# Editing a minibinder against the di-iron protein Ric

The target was the iron-sulfur cluster repair di-iron protein Ric from Erysipelotrichaceae.

Target sequence: MTIKEYIQEHQERLDLYTKAIVKAHGQHHPEVYEVRELYKEIEMRSLHDQDVQQALTKLKTVTSDFAVPSDVCQTFLQTYEMLGELAEIAASERQSAC

Starting binder sequence: SNEVIQRIMQMYDDLRAFLKEQAEKYKGTKKLKKAKKMMDSNYDDFLELLAELDPDDDKKKIKELKKRVKDIRKELLKIFNQ

Structure prediction before any mutation:
């Protein structure tokens, strides 16, 4: 599975979920604003066959390697799980390209 | 504000916590499979409404979201009481 294939399958949910956690948790977890912006950048770049690695690196940093805070809802957890899967797929693609 | 949205999401998470408790009791049953599918299919519709919510101006939408959670609770109880 490629990054593009993953995004094509999950982009509706990822767009919805990142928007929802910004609305619900943006005051106490302001990093989720950047998480959503980085996801939307990765979405756009992937669908236009552009490189996503810089945005993914920033995403791993901003999320502290997809660490879920203890004071958030299940939607937040599911969002970071999907983004973590995206990052693992990207790592596998780099290995295969070598 | 964020607090209204967090309270509405907490109502749904309380249903998820209830389902998690039932999952141990009903492990491997058709009841549990049906309950999980019903919860999953309703959650995305719930989030679509919530993501567009303006908590200061959308009192009707707030009432609709709360009613949706209450209706899902009723259906969940019906599944496990059959």

All structures and binding outcomes here came from prediction, not measurement.

## Helix 2 and the start of helix 1

The first mutant, L47I+A51R, had much lower predicted affinity than the starting baseline. On binder helix 2, L47 had rested against target L16 and Y17, and A51 against target K19. The mutant could not be placed reliably. Isoleucine's branching may have fitted poorly, or arginine may have repelled the lysine.

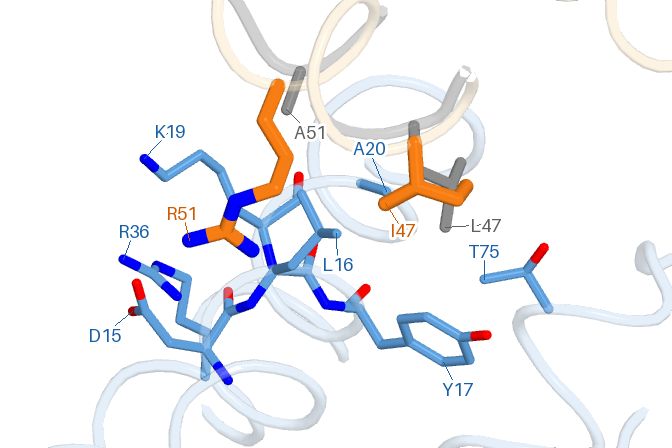
L47I+A51R laid onto the earlier pose near target L16, Y17 and K19, with old side chains gray, new ones orange and target residues blue. Throughout, dashed lines are the polar contacts of just the one model drawn; the text follows the consensus of the predictions, so the two can differ.

N2S+E24K+D44Q was predicted to improve binding greatly, and it became the baseline. Binder N2 had hydrogen-bonded to the backbone of target K23 and Q27, whereas the shorter S2 bonded to Q27 alone. Binder position 44 traded a salt bridge with target R13 for a glancing contact with target L16, and position 24 stayed off the interface. Elsewhere, binder L50 settled against target A20 and K23, while binder I5 and R16 eased away from target K23 and Q74, respectively. Better seating of L50 may have helped, but no edit could be credited alone.

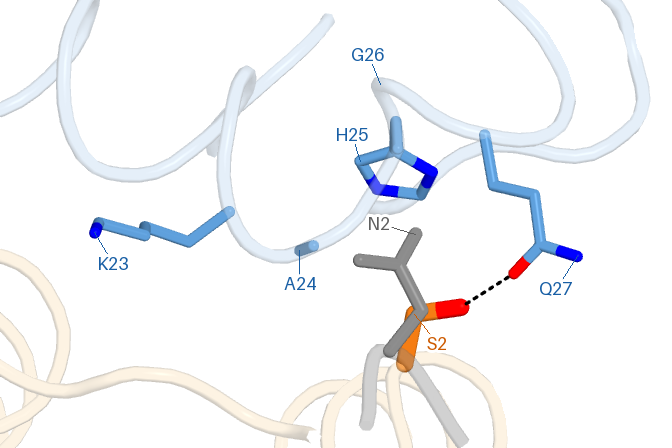
N2S beside target K23, A24 and Q27.

Predicted binding was sharply reduced for R16H+L47T+A51K, which had no dependable pose. Binder R16 had only grazed target Q74 and T75. Likelier causes were the small, polar threonine facing target L16 and Y17, or the added positive charge near target K19.

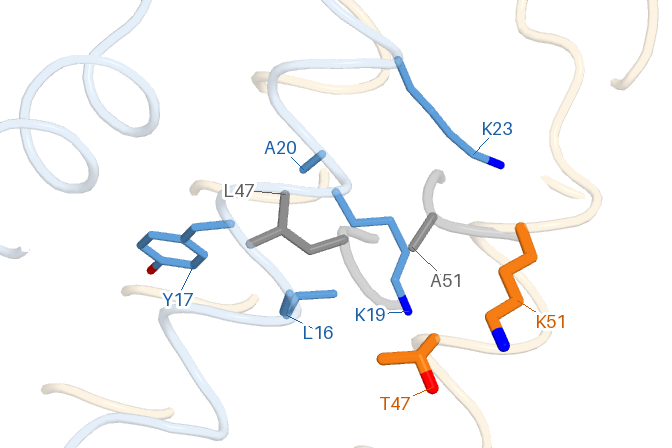
L47T and A51K with target L16, Y17 and K19.

S2N+I5V was computed to be strongly unfavorable. Binder N2 regained its bonds to the backbone of target K23 and Q27, and V5 touched target A24 as I5 had. These contacts did not explain the loss, and restoring hydrogen bonds evidently guaranteed no gain.

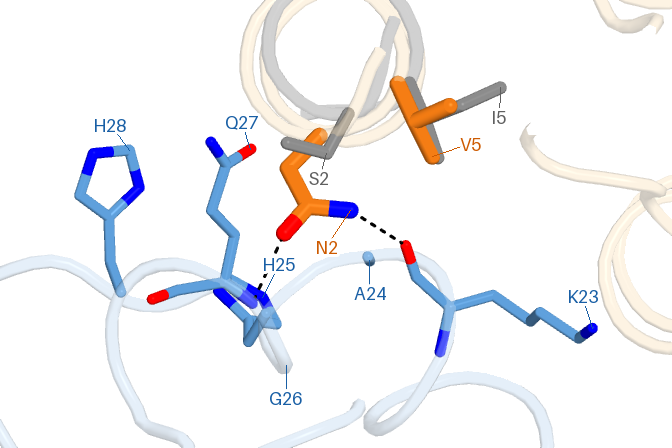
S2N+I5V near target K23, A24 and Q27.

## The nonpolar center and its borders

E48Y+L50Q was expected to be a far weaker binder, and its placement was uncertain. Tyrosine removed a negative charge near target E12, but glutamine put a polar amide where binder L50 had covered target A20 and K23. Losing that nonpolar cover may have outweighed any relief from repulsion.

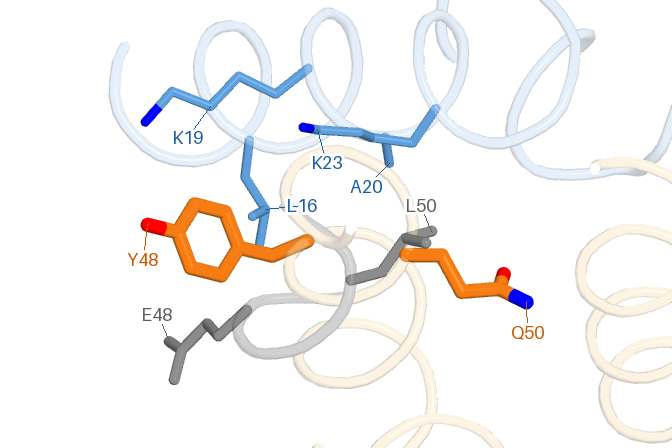
E48Y+L50Q laid onto the earlier pose beside target L16, K19, A20 and K23.

With E3K+M9P+E52D, predicted affinity was much lower. Binder M9 had spanned target C73 and T75, while P9 reached only C73. Binder Q6 also switched its hydrogen bonding from target A24 to H28 and D71. The replaced glutamates had hardly met the target, so suspicion fell on proline, which lacks the backbone NH that a helix needs.

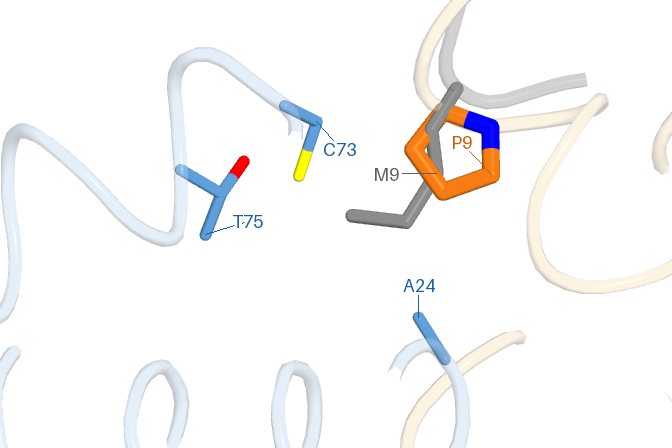
M9P with target A24, C73 and T75.

R16A+L47W was predicted to impair binding severely, and no reliable complex emerged. Tryptophan is hydrophobic, but its large ring may not have fitted the space leucine occupied against target L16 and Y17. A cost from shortening binder R16 could not be excluded.

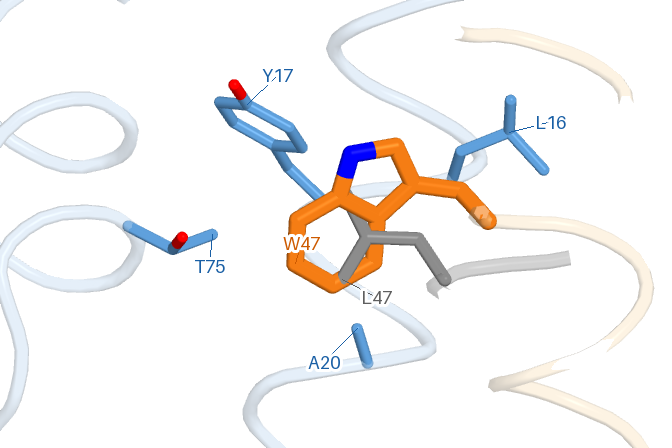
L47W among target L16, Y17, A20 and T75.

For I5V+Y43S+L53Q, predicted binding was greatly reduced, with the pose unresolved. In the baseline, binder I5 touched target A24, Y43 hydrogen-bonded to target T75, and the L53 backbone bonded to target K23. Serine kept a hydroxyl but probably lacked tyrosine's reach, although any of the edits could have contributed.

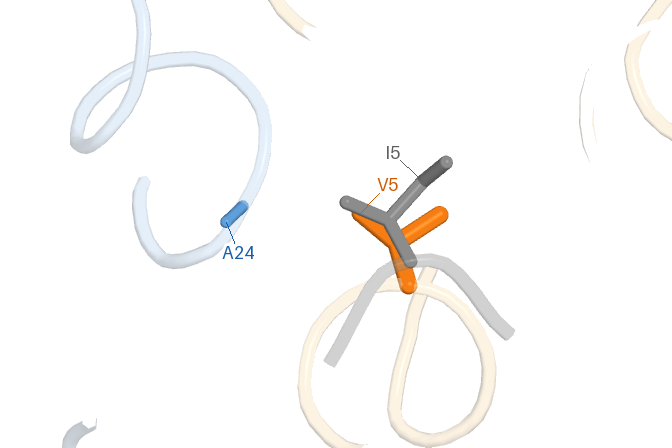
I5V next to target A24.

## Helix 1 around target A24

Q6E+R16E+E48R was computed to be highly unfavorable, even though binder R48 formed a salt bridge with target E12. Binder E16 had no lasting contact, and E6 lay against target A24 and H25 without glutamine's bond to the A24 backbone. Glutamate's side chain cannot donate that bond, and partly burying its charge may have been costly.

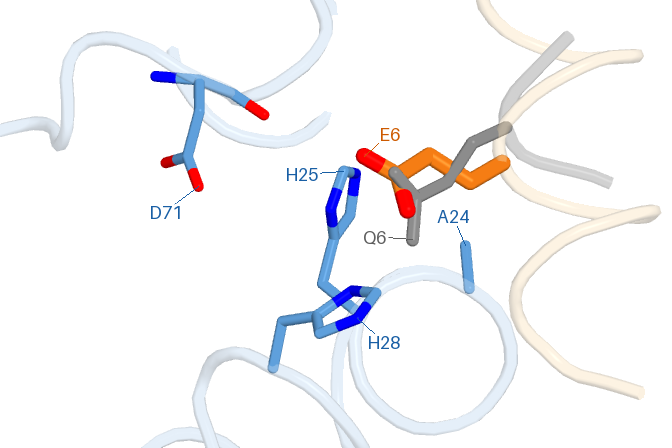
Q6E with target A24, H25, H28 and D71.

The mutant I5V+D14N+K31A had far lower predicted affinity. Binder positions 14 and 31 were off the interface before and after. V5 contacted target K23 and A24, but neighboring binder Q6 lost its bond to the A24 backbone. Valine, shorter and less suited to helices than isoleucine, may have shifted this segment, though indirect effects of the other edits remained possible.

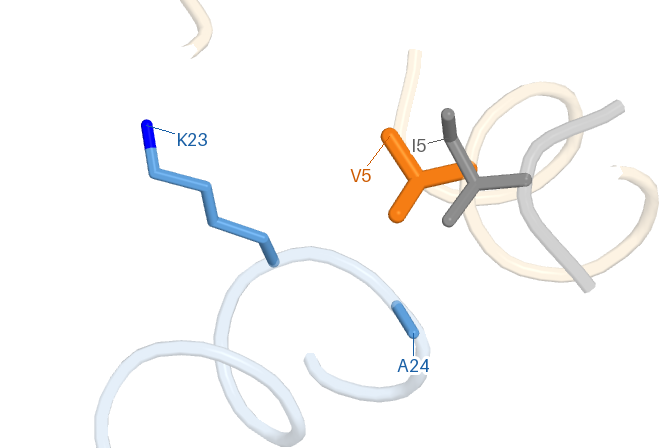
I5V beside target K23 and A24.

E3Y+Q6N was expected to be a much weaker binder. Binder Y3 only skimmed the target, much as E3 had. N6 brushed target A24, H25 and D71 without bonding to the A24 backbone. The shorter amide may have paid for shedding water while getting little in return.

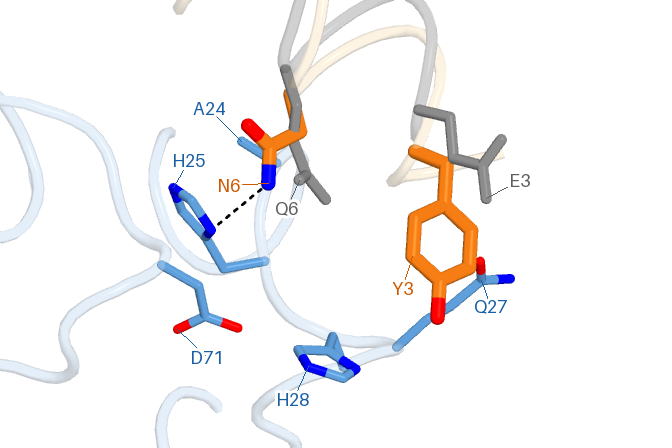
E3Y+Q6N near target A24, H25, Q27 and H28.

Predicted affinity was higher for Q6A+A35G, which became the new baseline. Binder A6 also gave up the hydrogen bond, but it sat directly against target A24. Binder S2 gained contact with that alanine too, and the backbones of binder L50 and A51 bonded to target K23 as A51 left target K19. A small side chain with no polar group to satisfy plausibly allowed a closer fit. Binder position 35 remained off the interface, and its share was not isolated.

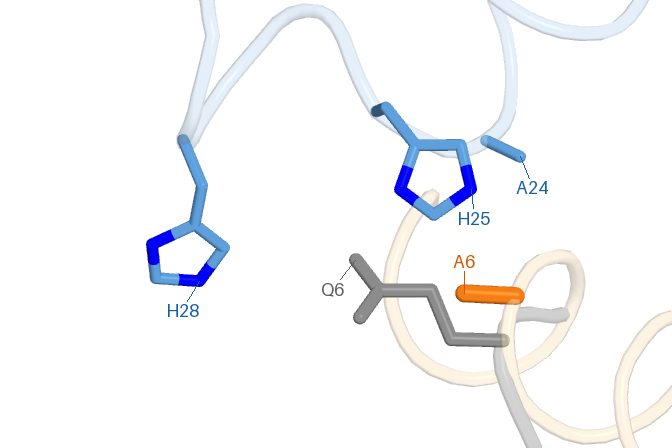
Q6A with target A24, H25 and H28.

## The flanks at target Q74 and K23

I5L+A6P+D13K was predicted to impair binding heavily. Binder D13 had lain against target Q74 and bonded to its backbone, whereas K13 merely grazed target S70 and V72. L5 and P6 made only faint contacts, binder S2 lost target A24 and Q27, and binder M9 lost target T75. Helix 1 appeared to loosen, perhaps through proline or the charge reversal, and a new salt bridge from binder E52 to target K19 did not compensate.

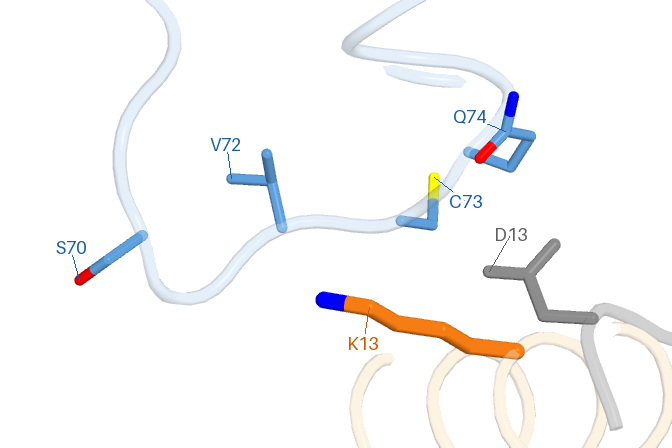
D13K near target S70, V72, C73 and Q74.

A6K+A51K reduced predicted binding, though less drastically. Binder K6 leaned on target H25 instead of A24. K51 kept its backbone bond to target K23 and added contact with target L16 and K19. Losing the close alanine fit, or bringing positive charge near the target's lysines, could have accounted for the decline.

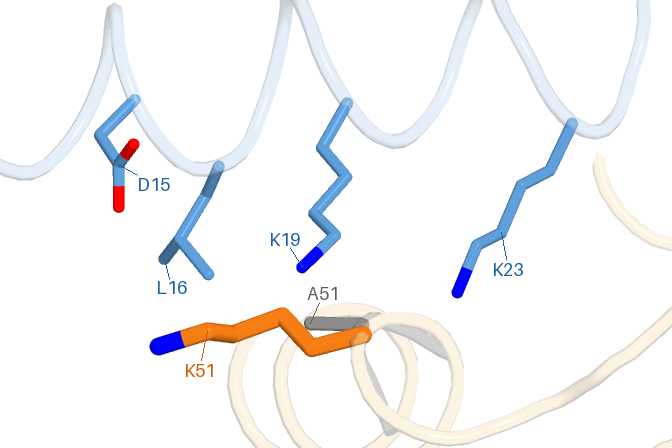
A51K with target D15, L16, K19 and K23.

E3Y+D13I+P55W was computed to be very unfavorable and gave no trustworthy pose. Isoleucine could not reproduce the side-chain bond from binder D13 to the backbone of target Q74. Tryptophan meanwhile replaced a compact loop proline that had rested on target K23, so either flank may have suffered.

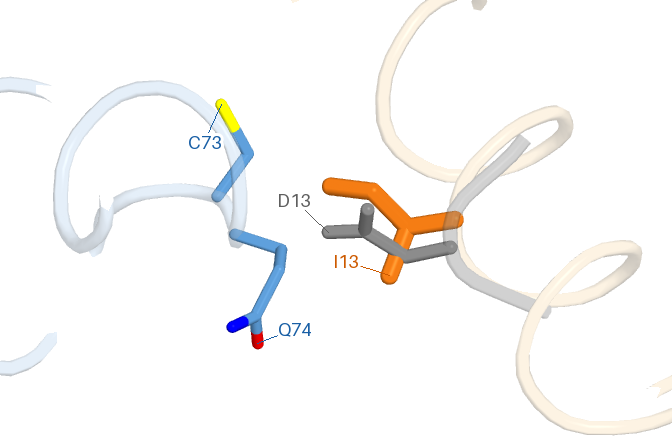
D13I laid onto the earlier pose by target C73 and Q74.

For L50N+L53F+P55V, predicted affinity was far lower, and the binding geometry was uncertain. Each replaced residue had engaged target K23, through its side chain, its backbone or both. Asparagine probably weakened the nonpolar contact with target A20 and K23, while the loop edits may have moved the backbone that received the lysine.

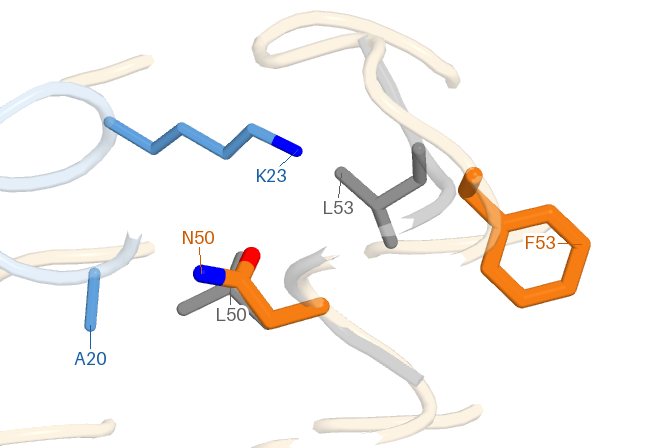
L50N and L53F laid onto the earlier pose near target A20 and K23.

## Helix 2 across target L16, Y17 and T75

L47F+L50I was expected to be a much weaker binder. Binder F47 reached beyond target L16 and Y17 to A20 and T75, and binder D13 gained hydrogen bonding to T75. However, binder Y43 lost its own bond to that threonine, I50 lacked the backbone bond to target K23, and binder E48 left target E12 and L16. The new shapes seemed to rearrange the interface, suggesting that hydrophobicity alone was not enough.

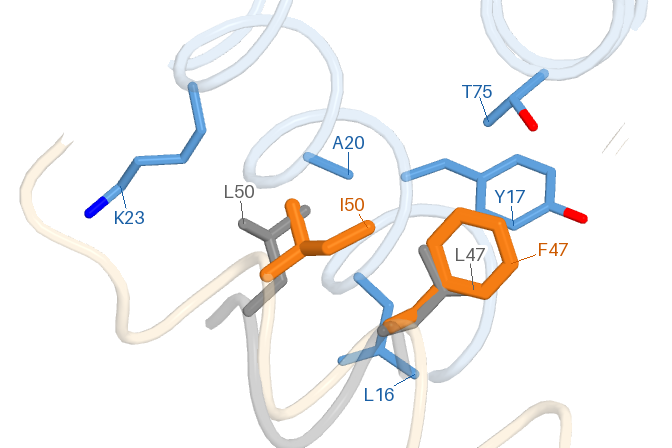
L47F+L50I with target L16, Y17, A20, K23 and T75.

Predicted binding was greatly reduced with Y43R+E48G+E52D, which could not be positioned with confidence. Arginine replaced the tyrosine bonded to target T75, and glycine removed the side chain lying on target L16, possibly destabilizing helix 2 as well. Binder E52 had scarcely reached target K23, making its edit a less likely cause.

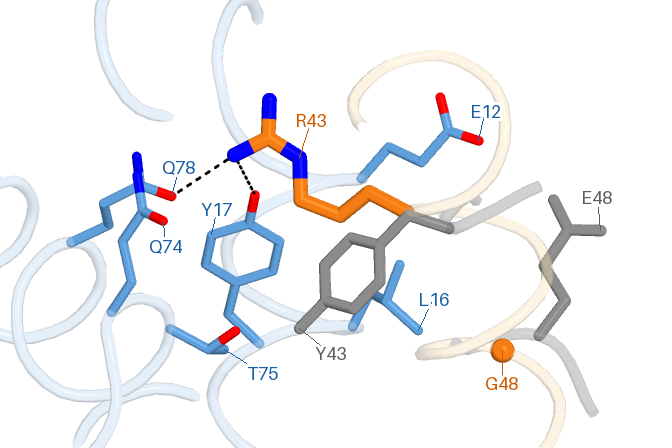
Y43R and E48G near target E12, L16, Y17 and T75.

## The interface as a whole

The best design carried N2S+Q6A+E24K+A35G+D44Q. Its interface was modelled with confidence, and its predicted affinity was much higher than that of the starting binder.

Final binder sequence: SSEVIARIMQMYDDLRAFLKEQAKKYKGTKKLKKGKKMMDSNYQDFLELLAELDPDDDKKKIKELKKRVKDIRKELLKIFNQ

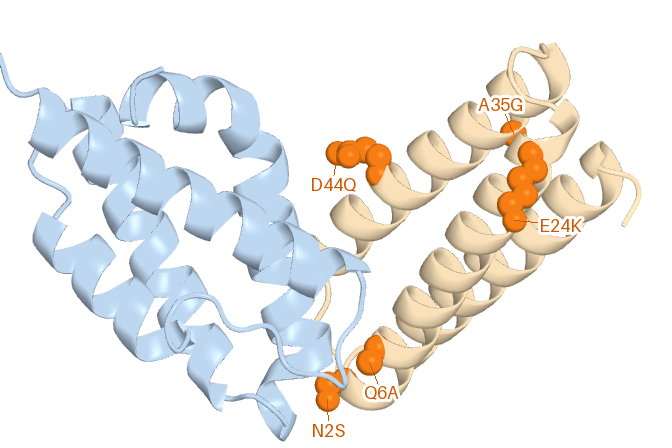
The final complex, with the target pale blue, the binder pale orange and side chains that differ from the start as orange spheres.

The predictions favored a closely fitted nonpolar center, although edits always came in groups, so each positional preference was an inference. On binder helix 1, this meant a small polar S2 at target Q27, I5 and a small A6 at target A24, and a long, flexible M9 across target C73 and T75. On helix 2, it meant leucine at position 47 against target L16 and Y17, and at position 50 against target A20 and K23.

Around that center, the favored design bonded binder D13 to the backbone of target Q74 and binder Y43 to target T75. It held target K23 with the backbones of binder L50, A51 and L53, with P55 alongside.

The predictions disfavored mutants with proline in helix 1, valine at binder position 5, charge at 6, loss of aspartate at 13 or tyrosine at 43, replacement of leucine at 47 or 50, or a long basic side chain at 51. They favored preserving the central fit over adding salt bridges at its edge.